The target is the PEGA domain-containing protein from Polaromonas sp., in a stretch that may be just one of its domains: MKSRLKFFKNASVVFASFWFLSACGNGAYDGVACTTEARSSVDISVLDTLGLPLRDYEVIYQINQGAVQKTICSTSSPCAIDFEKAGAFSFTVSKSGFQSVTGEVTVSKDVCHVITQRVTLTLKAF
The starting binder is a nanobody, and residues in both chains are numbered sequentially as shown: EVQLVESGGGLVQAGGSLRLSCVASGISLLEDLNAWYRQPPGNERDWVATIFDNFKFYADSVKGRFTVSRDNAKNTLYLQMNSLEPEDTATYYCWDQDHKIWGQGTLVTVSS

Predicted complex (target, then binder):
């Protein structure tokens, strides 16, 4: 039910026109159909110095000059840092017993969704 | 009952100082991300300052004038506001992100 296609202007049309099987099968639409699921803005992978994924860490982040927020990352899987937010992300990864690490990435957006940025960081124990 | 209660607001002349307190009950502020927001009359709620662990962050408009701090033993968040300007007039709110709880707010009025 929530995976409904939506149409936006300024995007490639995915439909084939009925009966017009030629290359101009998109004459009825000049937009792109977009999915409605939220995409992560940044996916962070956090490793130790042996390259093993860490868990139970937190990411403090700010988008441009906006509010400083926190994401709690409880598993060893990549951690999503916000959803559908574009802008200049700055972040600090914090885990008890490890030295904090900072990073920055710019998240851009296409006509439908943010373009997820994937970042890998290494934490060093004290 | 889980709640955050702000206090310390009031009327102050420009250039003056105030210290706001936010006492938490029913939750611990330890290890939480806590913040101060403010809502000027007729405007949206704006971010002011954040504290998490030993990290402190400030909006550009208050940097150098305001200091956020936390006393974990008293379960209390503070905002020290110095060199107040009329533009600082707002209702100030305490926020705990981990529990998603707002305080009721305390009014600060800065007169010229």
């Amino acid at each position: 039910m929530k995976s409904r296609l939506k149409f936006f202007k300024n995007a490639s049309v995915v439909f084939a026109s009925f009966w017009f099987l030629s290359a101009c099968g998109n004459g009825a639409y000049d937009g792109v159909a977009c999915t409605t699921e939220a995409r992560s803005s940044v996916d962070i992978s956090v490793l130790d110095t042996l390259g093993l994924p860490l868990r139970d860490y937190e990411v403090i982040y700010q988008i441009n000059q906006g509010a400083v927020q926190k994401t709690i990352c409880s598993t060893s899987s990549p951690c999503a840092i916000d959803f559908e937010k574009a802008g200049a992300f700055s972040f600090t990864v914090s885990k008890s017993g490890f030295q904090s690490v900072t990073g920055e990435v710019t998240v851009s957006k296409d006509v439908c969704h943010v373009i997820t940025q994937r970042v890998t960081l290494t934490l060093k124990a004290f | 009952e889980v709640q955050l209660v702000e206090s310390g607001g009031g009327l102050v002349q420009a250039g003056g100082s105030l210290r706001l307190s936010c006492v938490a009950s029913g939750i611990s502020l330890l290890e939480d991300l806590n913040a101060w927001y403010r809502q000027p009359p007729g405007n949206e709620r704006d971010w002011v300052a954040t504290i998490f662990d030993n990290f402190k962050f400030y909006a550009d408009s208050v940097k150098g004038r305001f200091t956020v701090s936390r006393d974990n033993a008293k379960n209390t968040l503070y905002l020290q506001m110095n060199s107040l300007e009329p533009e600082d007039t707002a209702t100030y709110y305490c926020w705990d992100q981990d529990h998603k709880i707002w305080g009721q707010g305390t009014l600060v009025t800065v007169s010229s």
Every structure and every binding effect described here was computed, not measured, so even the plausible ones remain predictions.

Binding of the target by this binder after p.Asp32Tyr, a CDR1 swap in the starting nanobody, was predicted to deteriorate. In that first baseline, Asp32 made only light contact with the target's Lys70. With Tyr32 the model did not settle on a trustworthy placement, so no new contact can be read from it. One likely factor is charge: the swap removed a negative side chain from the neighborhood of a positive one. The starting nanobody stayed the baseline.

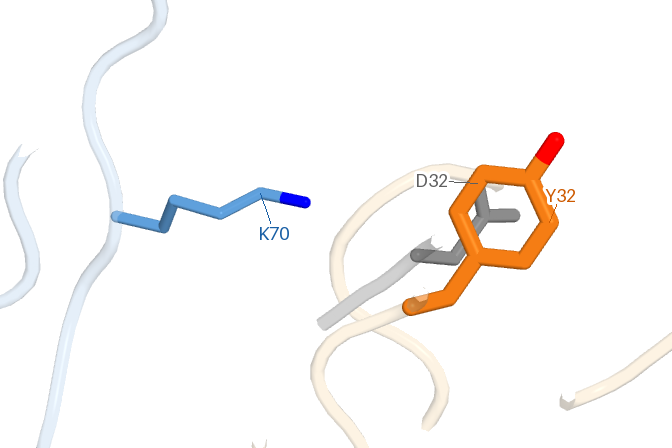
Close-up of p.Asp32Tyr, with the old side chain in gray, the new one in orange and the target's Lys70 in blue. These views use one predicted model apiece and draw its polar contacts as dashes; the text goes by what most predictions agree on, which may be fewer bonds.

In the p.Glu31Asp and p.Phe55Leu variant, which paired a CDR1 swap with a CDR2 swap, the binder's predicted hold on the target was about unchanged. Residue 31 bonded to the target's Lys70 through its own backbone, and Asp31 kept that hydrogen bond. At position 55, Phe had packed against the target's Thr92, while the smaller Leu only grazed Ile60. The binder's Phe52 also lost its contact with Glu58. These losses seem to have cost little overall, and the contacts don't show what made up for them. Neither swap was carried forward.

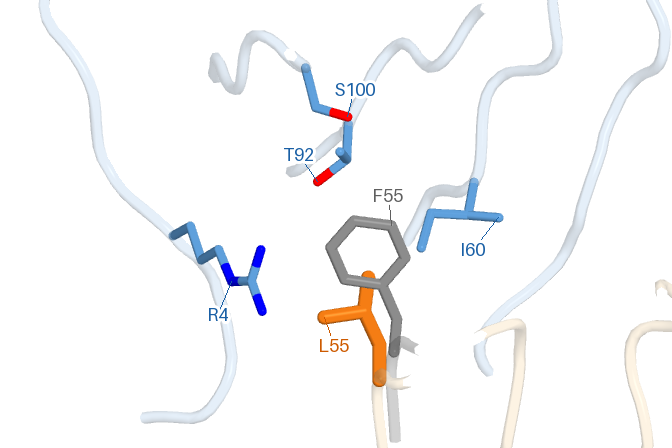
Close-up of p.Phe55Leu, with the target's Arg4, Ile60, Thr92 and Ser100.

Mutant p.Phe57Met, in CDR2; the target binding was predicted to be greatly diminished. In the baseline, Phe57 packed against Ile60 and Val68 of the target, an apolar pairing. Met is apolar too, yet the model gave no reliable position for the altered binder. This suggests that greasiness alone was not enough here, and that the flat aromatic ring mattered. The baseline kept Phe57.

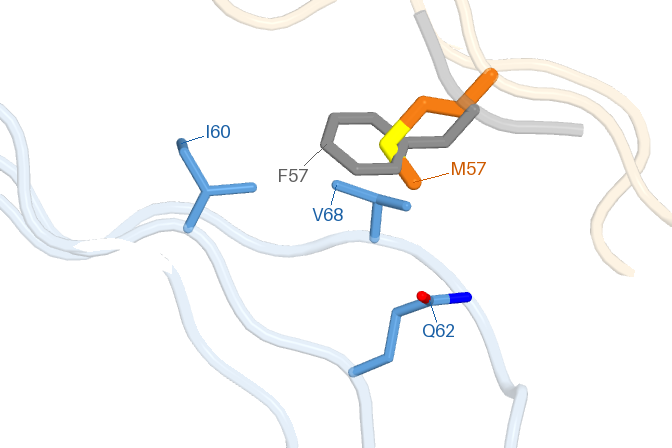
Close-up of p.Phe57Met, with the target's Ile60, Gln62 and Val68.

Together, p.Thr50Leu and p.Phe55Gln, both in CDR2, may render the binder, relative to the baseline, far less potent at binding the target, according to the prediction. Thr50 had packed against the target's Val68, and Phe55 against Thr92. The modelled complex was too uncertain to show what Leu50 or Gln55 did instead. Gln55 exchanged an aromatic ring for a polar side chain, which may have weakened the packing, but this design cannot separate that effect from the bulkier Leu50. Both swaps were dropped.

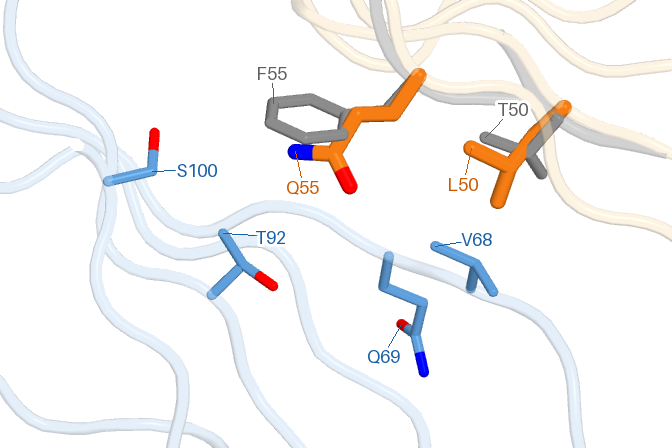
Close-up of p.Thr50Leu and p.Phe55Gln laid onto the earlier design's pose, with the target's Val68, Gln69, Thr92 and Ser100.

Logged p.Leu33Phe, in CDR1. Predicted affinity for the target: much worsened. Leu33 had packed against Gln69 and Lys70 of the target. Phe33 is also apolar but larger, and the model could no longer dock the binder with any certainty. A plausible reading is that this spot had little room for extra bulk. Leu33 stayed in the baseline.

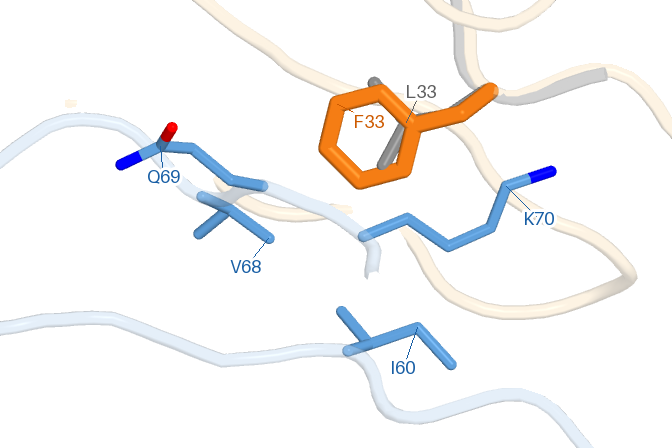
Close-up of p.Leu33Phe laid onto the earlier design's pose, with the target's Ile60, Val68, Gln69 and Lys70.

Variant p.Phe52Arg, in CDR2, was annotated as strongly affinity-lowering by the prediction. Phe52 had touched three target residues: Glu58, Ile60 and Lys70. Arg52 could in principle have paired with the acidic Glu58, but no dependable arrangement emerged. The swap gave up an aromatic ring and put a positive charge near Lys70, which is positive as well, so repulsion may have contributed. The baseline was unchanged.

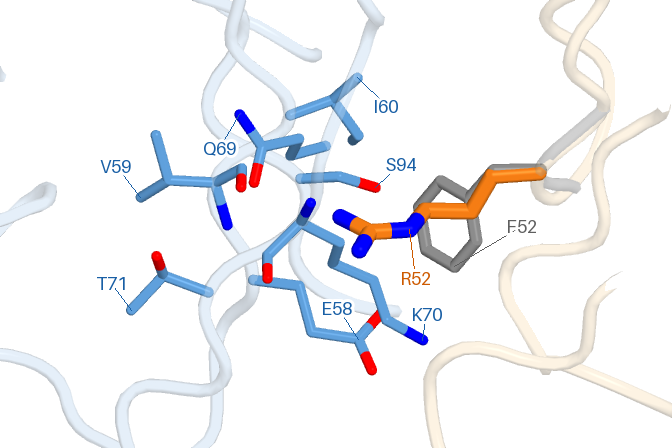
Close-up of p.Phe52Arg laid onto the earlier design's pose, with target residues including Glu58, Ile60 and Lys70.

Binding of the target by this binder after p.Phe57Val, again in CDR2, was predicted to deteriorate sharply. The contacts at stake were those of Phe57 with the target's Ile60 and Val68. Val is apolar but much smaller and has no ring, and the complex could not be placed with confidence. As with Met at this position, an apolar side chain without an aromatic ring appeared to be a poor substitute. Phe57 was retained.

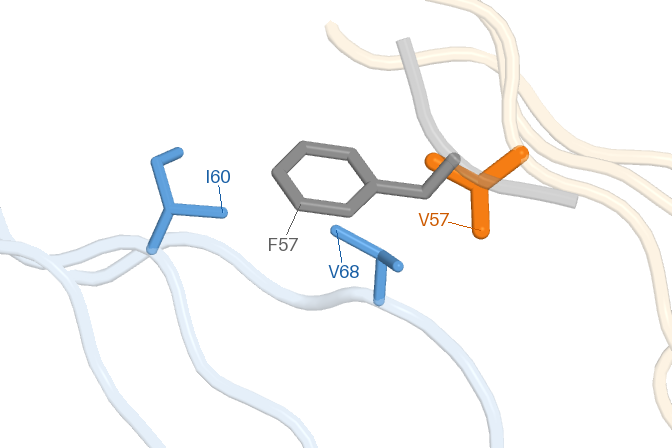
Close-up of p.Phe57Val, with the target's Ile60 and Val68.

In the p.Glu31Arg and p.Phe57Lys variant, with one swap in CDR1 and one in CDR2, the binder's hold on the target was predicted to be far weaker. Glu31 had contributed a backbone hydrogen bond to Lys70, and Phe57 its packing on Ile60 and Val68. Neither new side chain could be assigned a believable contact. Lys57 set a charged group against an apolar patch, a likely mismatch, though Arg31 also added positive charge near Lys70 and the two effects were not separated. Neither swap was kept.

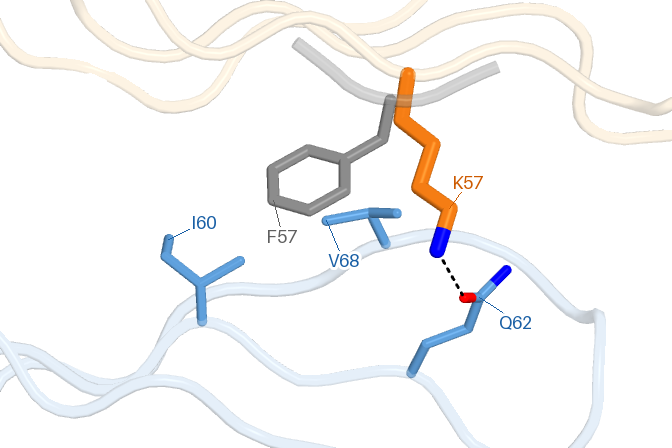
Close-up of p.Phe57Lys, with the target's Ile60, Gln62 and Val68.

Mutant p.Leu33Arg, in CDR1; the target binding was predicted to be greatly diminished. The baseline's Leu33 rested against Gln69 and Lys70 of the target. Arg33 was longer and positively charged, and the binder's position became unclear in the model. Its size alone may have been a problem, as it may have been for Phe at the same site. Leu33 remained.

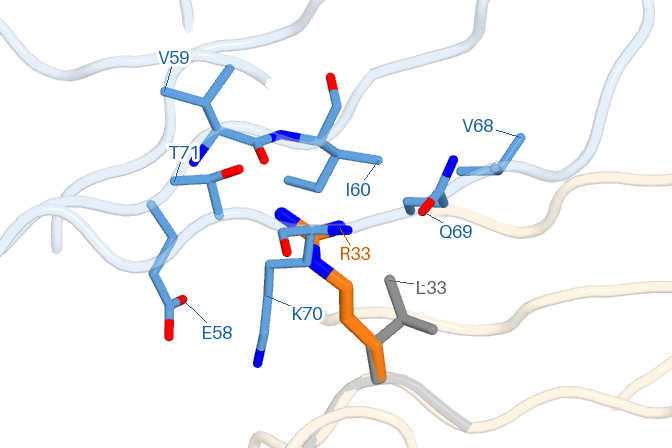
Close-up of p.Leu33Arg laid onto the earlier design's pose, with target residues including Ile60, Val68, Gln69 and Lys70.

Together, p.Phe57Gly in CDR2 and p.Asp98Lys in CDR3 may render the binder, relative to the baseline, far less potent at binding the target, again as a prediction. Phe57 had packed on Ile60 and Val68, while Asp98 had formed a salt bridge with the target's Lys70. Gly57 had no side chain to pack with, and Lys98 set like charge against like. Either change could plausibly have hurt, but the design does not divide the blame, and its modelled pose was not reliable. The baseline stood.

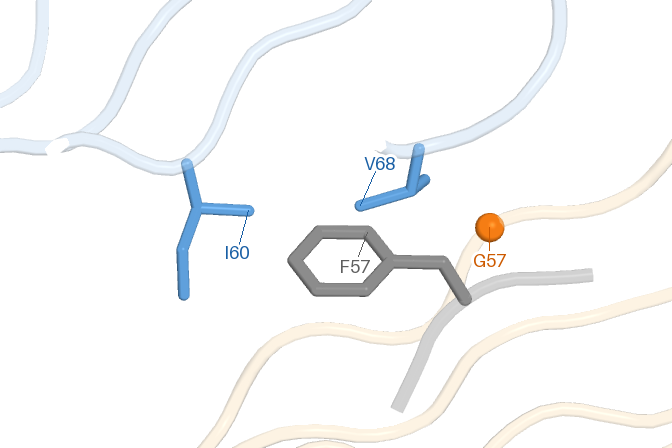
Close-up of p.Phe57Gly, with the target's Ile60 and Val68.

Logged p.Phe52Tyr and p.Asp98Val, in CDR2 and CDR3. Predicted affinity for the target: much worsened. Phe52 had packed on Glu58, Ile60 and Lys70, and Asp98 had been salt-bridged to Lys70. Tyr52 kept an aromatic ring, whereas Val98 had no charge with which to hold Lys70. That makes the lost salt bridge a reasonable suspect, but no more than that, because the swaps were made together and the model was unsure of the complex. Both were set aside.

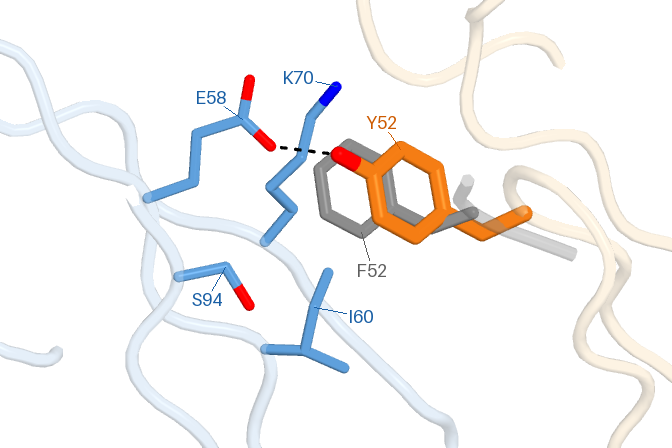
Close-up of p.Phe52Tyr, with the target's Glu58, Ile60, Lys70 and Ser94.

Variant p.Leu30Glu with p.Gln97Phe, in CDR1 and CDR3, was annotated as affinity-enhancing by the prediction. Residue 30 had no steady contact with the target before or after. Gln97 had used its side chain to hydrogen-bond to the backbone of Lys70 and had also packed against that residue; Phe97 kept only the packing. The backbone hydrogen bond from Glu31 to Lys70 disappeared as well. Phe97's larger apolar surface may have made the packing more favorable, but the contacts alone don't explain the gain, and Glu30's share is unknown. Both swaps were carried into the new baseline.

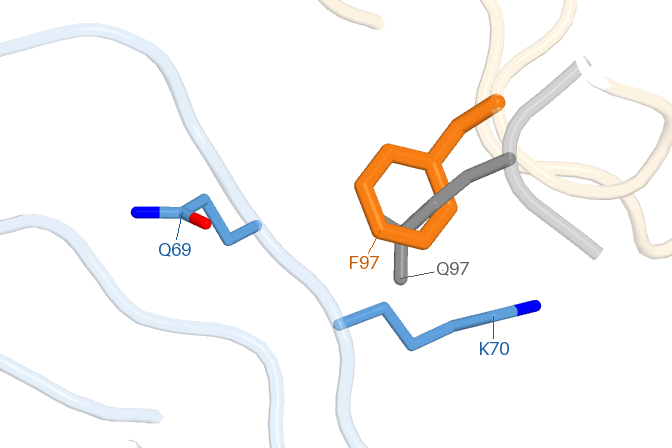
Close-up of p.Gln97Phe, with the target's Gln69 and Lys70.

Binding of the target by this binder after p.Asp53Glu and p.Asp98Leu, in CDR2 and CDR3, was predicted to deteriorate sharply. Asp53 had only skimmed the target's Ser94, and Glu53 preserved its negative charge. Asp98, by contrast, had held Lys70 through a salt bridge that the uncharged Leu98 could not form. That loss is the likelier cause, although the pair was never split and the resulting pose could not be trusted. The baseline kept both Asp residues.

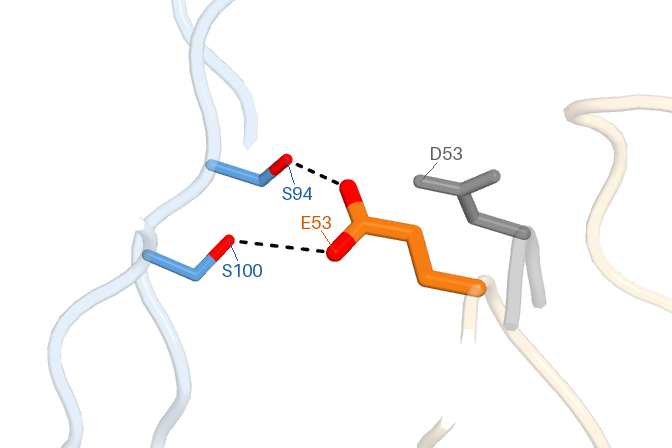
Close-up of p.Asp53Glu, with the target's Ser94 and Ser100.

In the p.Phe57Glu and p.Phe97Asp variant, with swaps in CDR2 and CDR3, the binder's hold on the target was predicted to be far weaker. Phe57 had packed on the target's Ile60 and Val68, and Phe97 on Lys70. Asp97 might have attracted Lys70, but no firm contact could be read for either new residue. Glu57 placed a charge where the target was apolar, which probably did not help; how much each swap contributed is unresolved. Both Phe residues stayed.

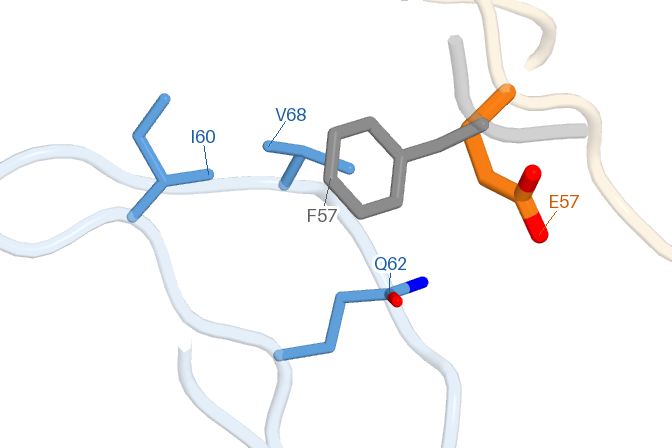
Close-up of p.Phe57Glu, with the target's Ile60, Gln62 and Val68.

Mutant p.Phe55Val, in CDR2; the target binding was predicted to be diminished. In this baseline, Phe55 packed on both Ile60 and Thr92 of the target. Val55 made no lasting contact, and the whole binder shifted in the model. The smaller side chain probably offered too little surface to keep those neighbors engaged. Phe55 was kept.

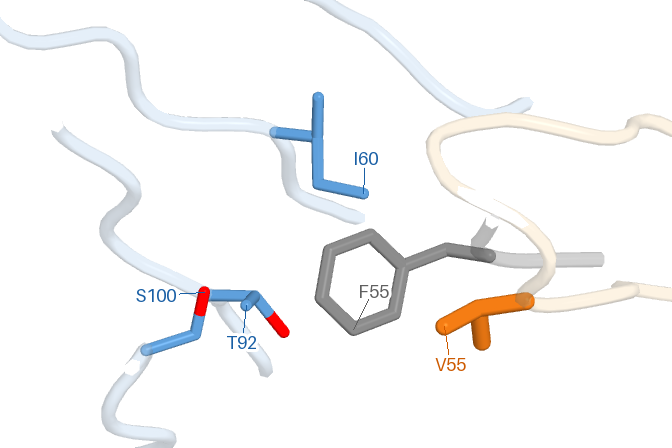
Close-up of p.Phe55Val, with the target's Ile60, Thr92 and Ser100.

Together, p.Glu31Asn in CDR1 and p.Thr50Tyr in CDR2 may render the binder, relative to the baseline, far less potent at binding the target, by the same kind of prediction. Glu31 now made only a glancing contact with Lys70, while Thr50 packed on Val68. Tyr50 was much larger than Thr and may have crowded that site, but the change at position 31 came with it, and the model offered no secure pose to examine. Neither swap was adopted.

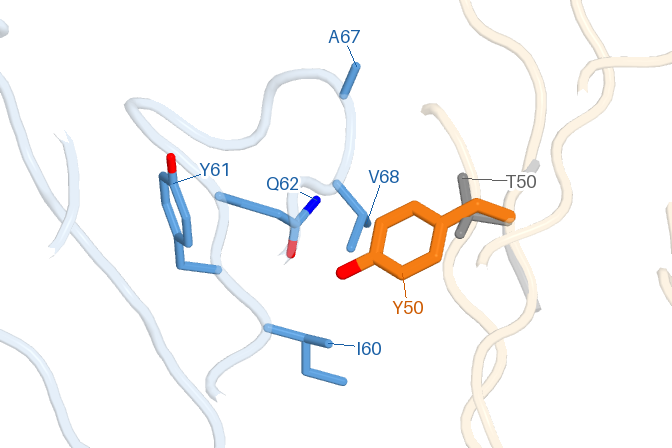
Close-up of p.Thr50Tyr laid onto the earlier design's pose, with the target's Ile60, Tyr61, Gln62, Ala67 and Val68.

Logged p.Phe52Tyr, in CDR2, this time alone. Predicted affinity for the target: improved. Phe52 had packed on Ile60 and Lys70 of the target. Tyr52 kept both contacts and added a hydrogen bond to Glu58, while the binder's pose shifted. The likely benefit is that Tyr retained the aromatic ring and brought a polar group to an acidic neighbor. The swap joined the baseline.

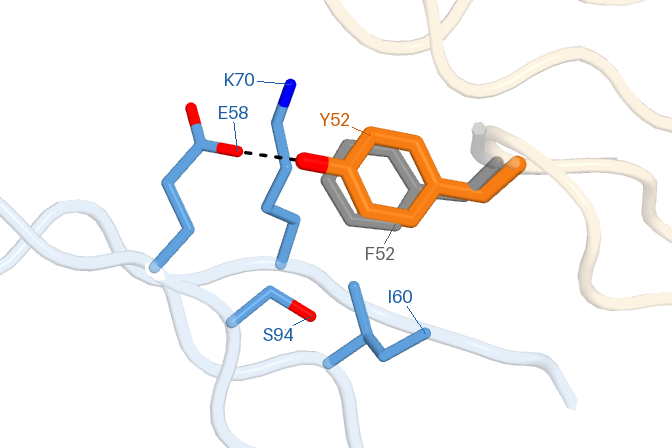
Close-up of p.Phe52Tyr, with the target's Glu58, Ile60, Lys70 and Ser94.

Variant p.Asp53Lys, in CDR2, was annotated as affinity-enhancing by the prediction. Asp53 had no steady contact with the target in this baseline. Lys53 formed a salt bridge with Glu58, and neighboring Tyr52 now packed on Glu58 too. Opposite charges offer a simple explanation: a negative side chain near Glu58 gave way to a positive one. This swap was also carried forward.

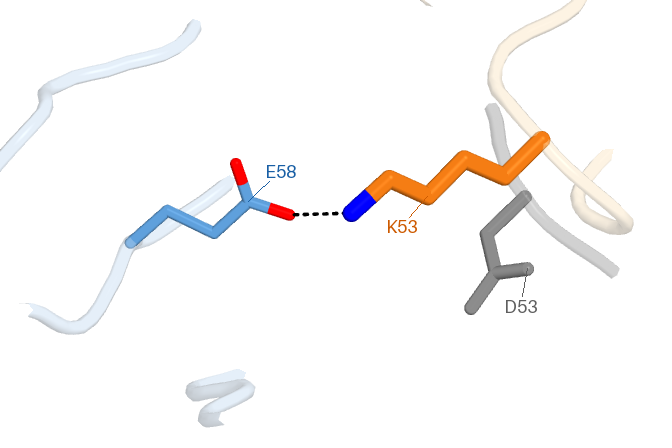
Close-up of p.Asp53Lys, with the target's Glu58.

That design was the best of the run, and it was predicted to bind far better than the starting nanobody. It combined p.Leu30Glu, p.Phe52Tyr, p.Asp53Lys and p.Gln97Phe: EVQLVESGGGLVQAGGSLRLSCVASGISLEEDLNAWYRQPPGNERDWVATIYKNFKFYADSVKGRFTVSRDNAKNTLYLQMNSLEPEDTATYYCWDFDHKIWGQGTLVTVSS

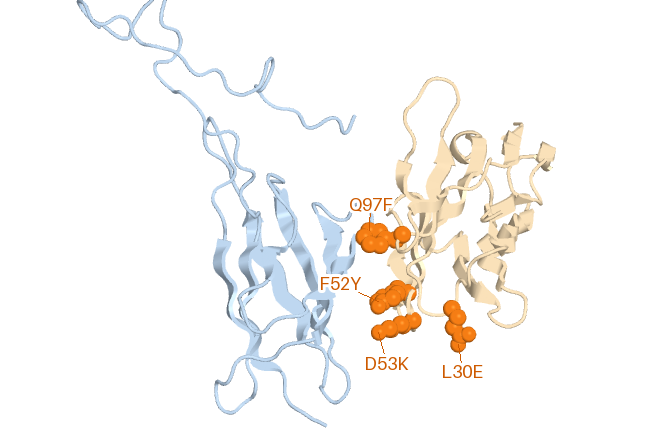
The whole final complex, with the target in pale blue, the binder in pale orange and the side chains that differ from the start as orange spheres.

The predictions favor a binder that brings aromatic side chains to the target's apolar surface and matches the charges at its edges. Position 57 gave the most consistent signal. Phe there packed on Ile60, Gln62 and Val68 in the final model, and all five replacements, apolar, charged or absent, came with a large predicted loss, two of them as single swaps. Position 52 favored an aromatic residue, with Tyr better than Phe once it could bond to Glu58; Arg was strongly disfavored. Position 53 favored Lys, the opposite charge to Glu58.

Around Lys70, the predictions favor Asp98 for its salt bridge. Lys, Val and Leu all accompanied large losses there, though always alongside a second swap. Phe97 packed on Gln69 and Lys70 in the best design, but its benefit was never separated from that of Glu30. Position 55 appeared more forgiving: Leu was tolerated in a pair, Val was worse, and Gln appeared in a pair that failed badly. Phe remains the safer choice.

Some positions are best left alone. Leu33 tolerated neither Phe nor Arg, even though it is not among the final contacts, and replacing Asp32 with Tyr was also unfavorable. Thr50 sat against Val68, and both larger replacements came in pairs with large predicted losses. Trp47, in the framework, packed on Gly66, Ala67 and Val68 but was never varied, so its importance is untested. What to avoid, on this evidence, is charge facing Ile60 and Val68, added bulk at position 33, and the loss of the negative charge that faces Lys70.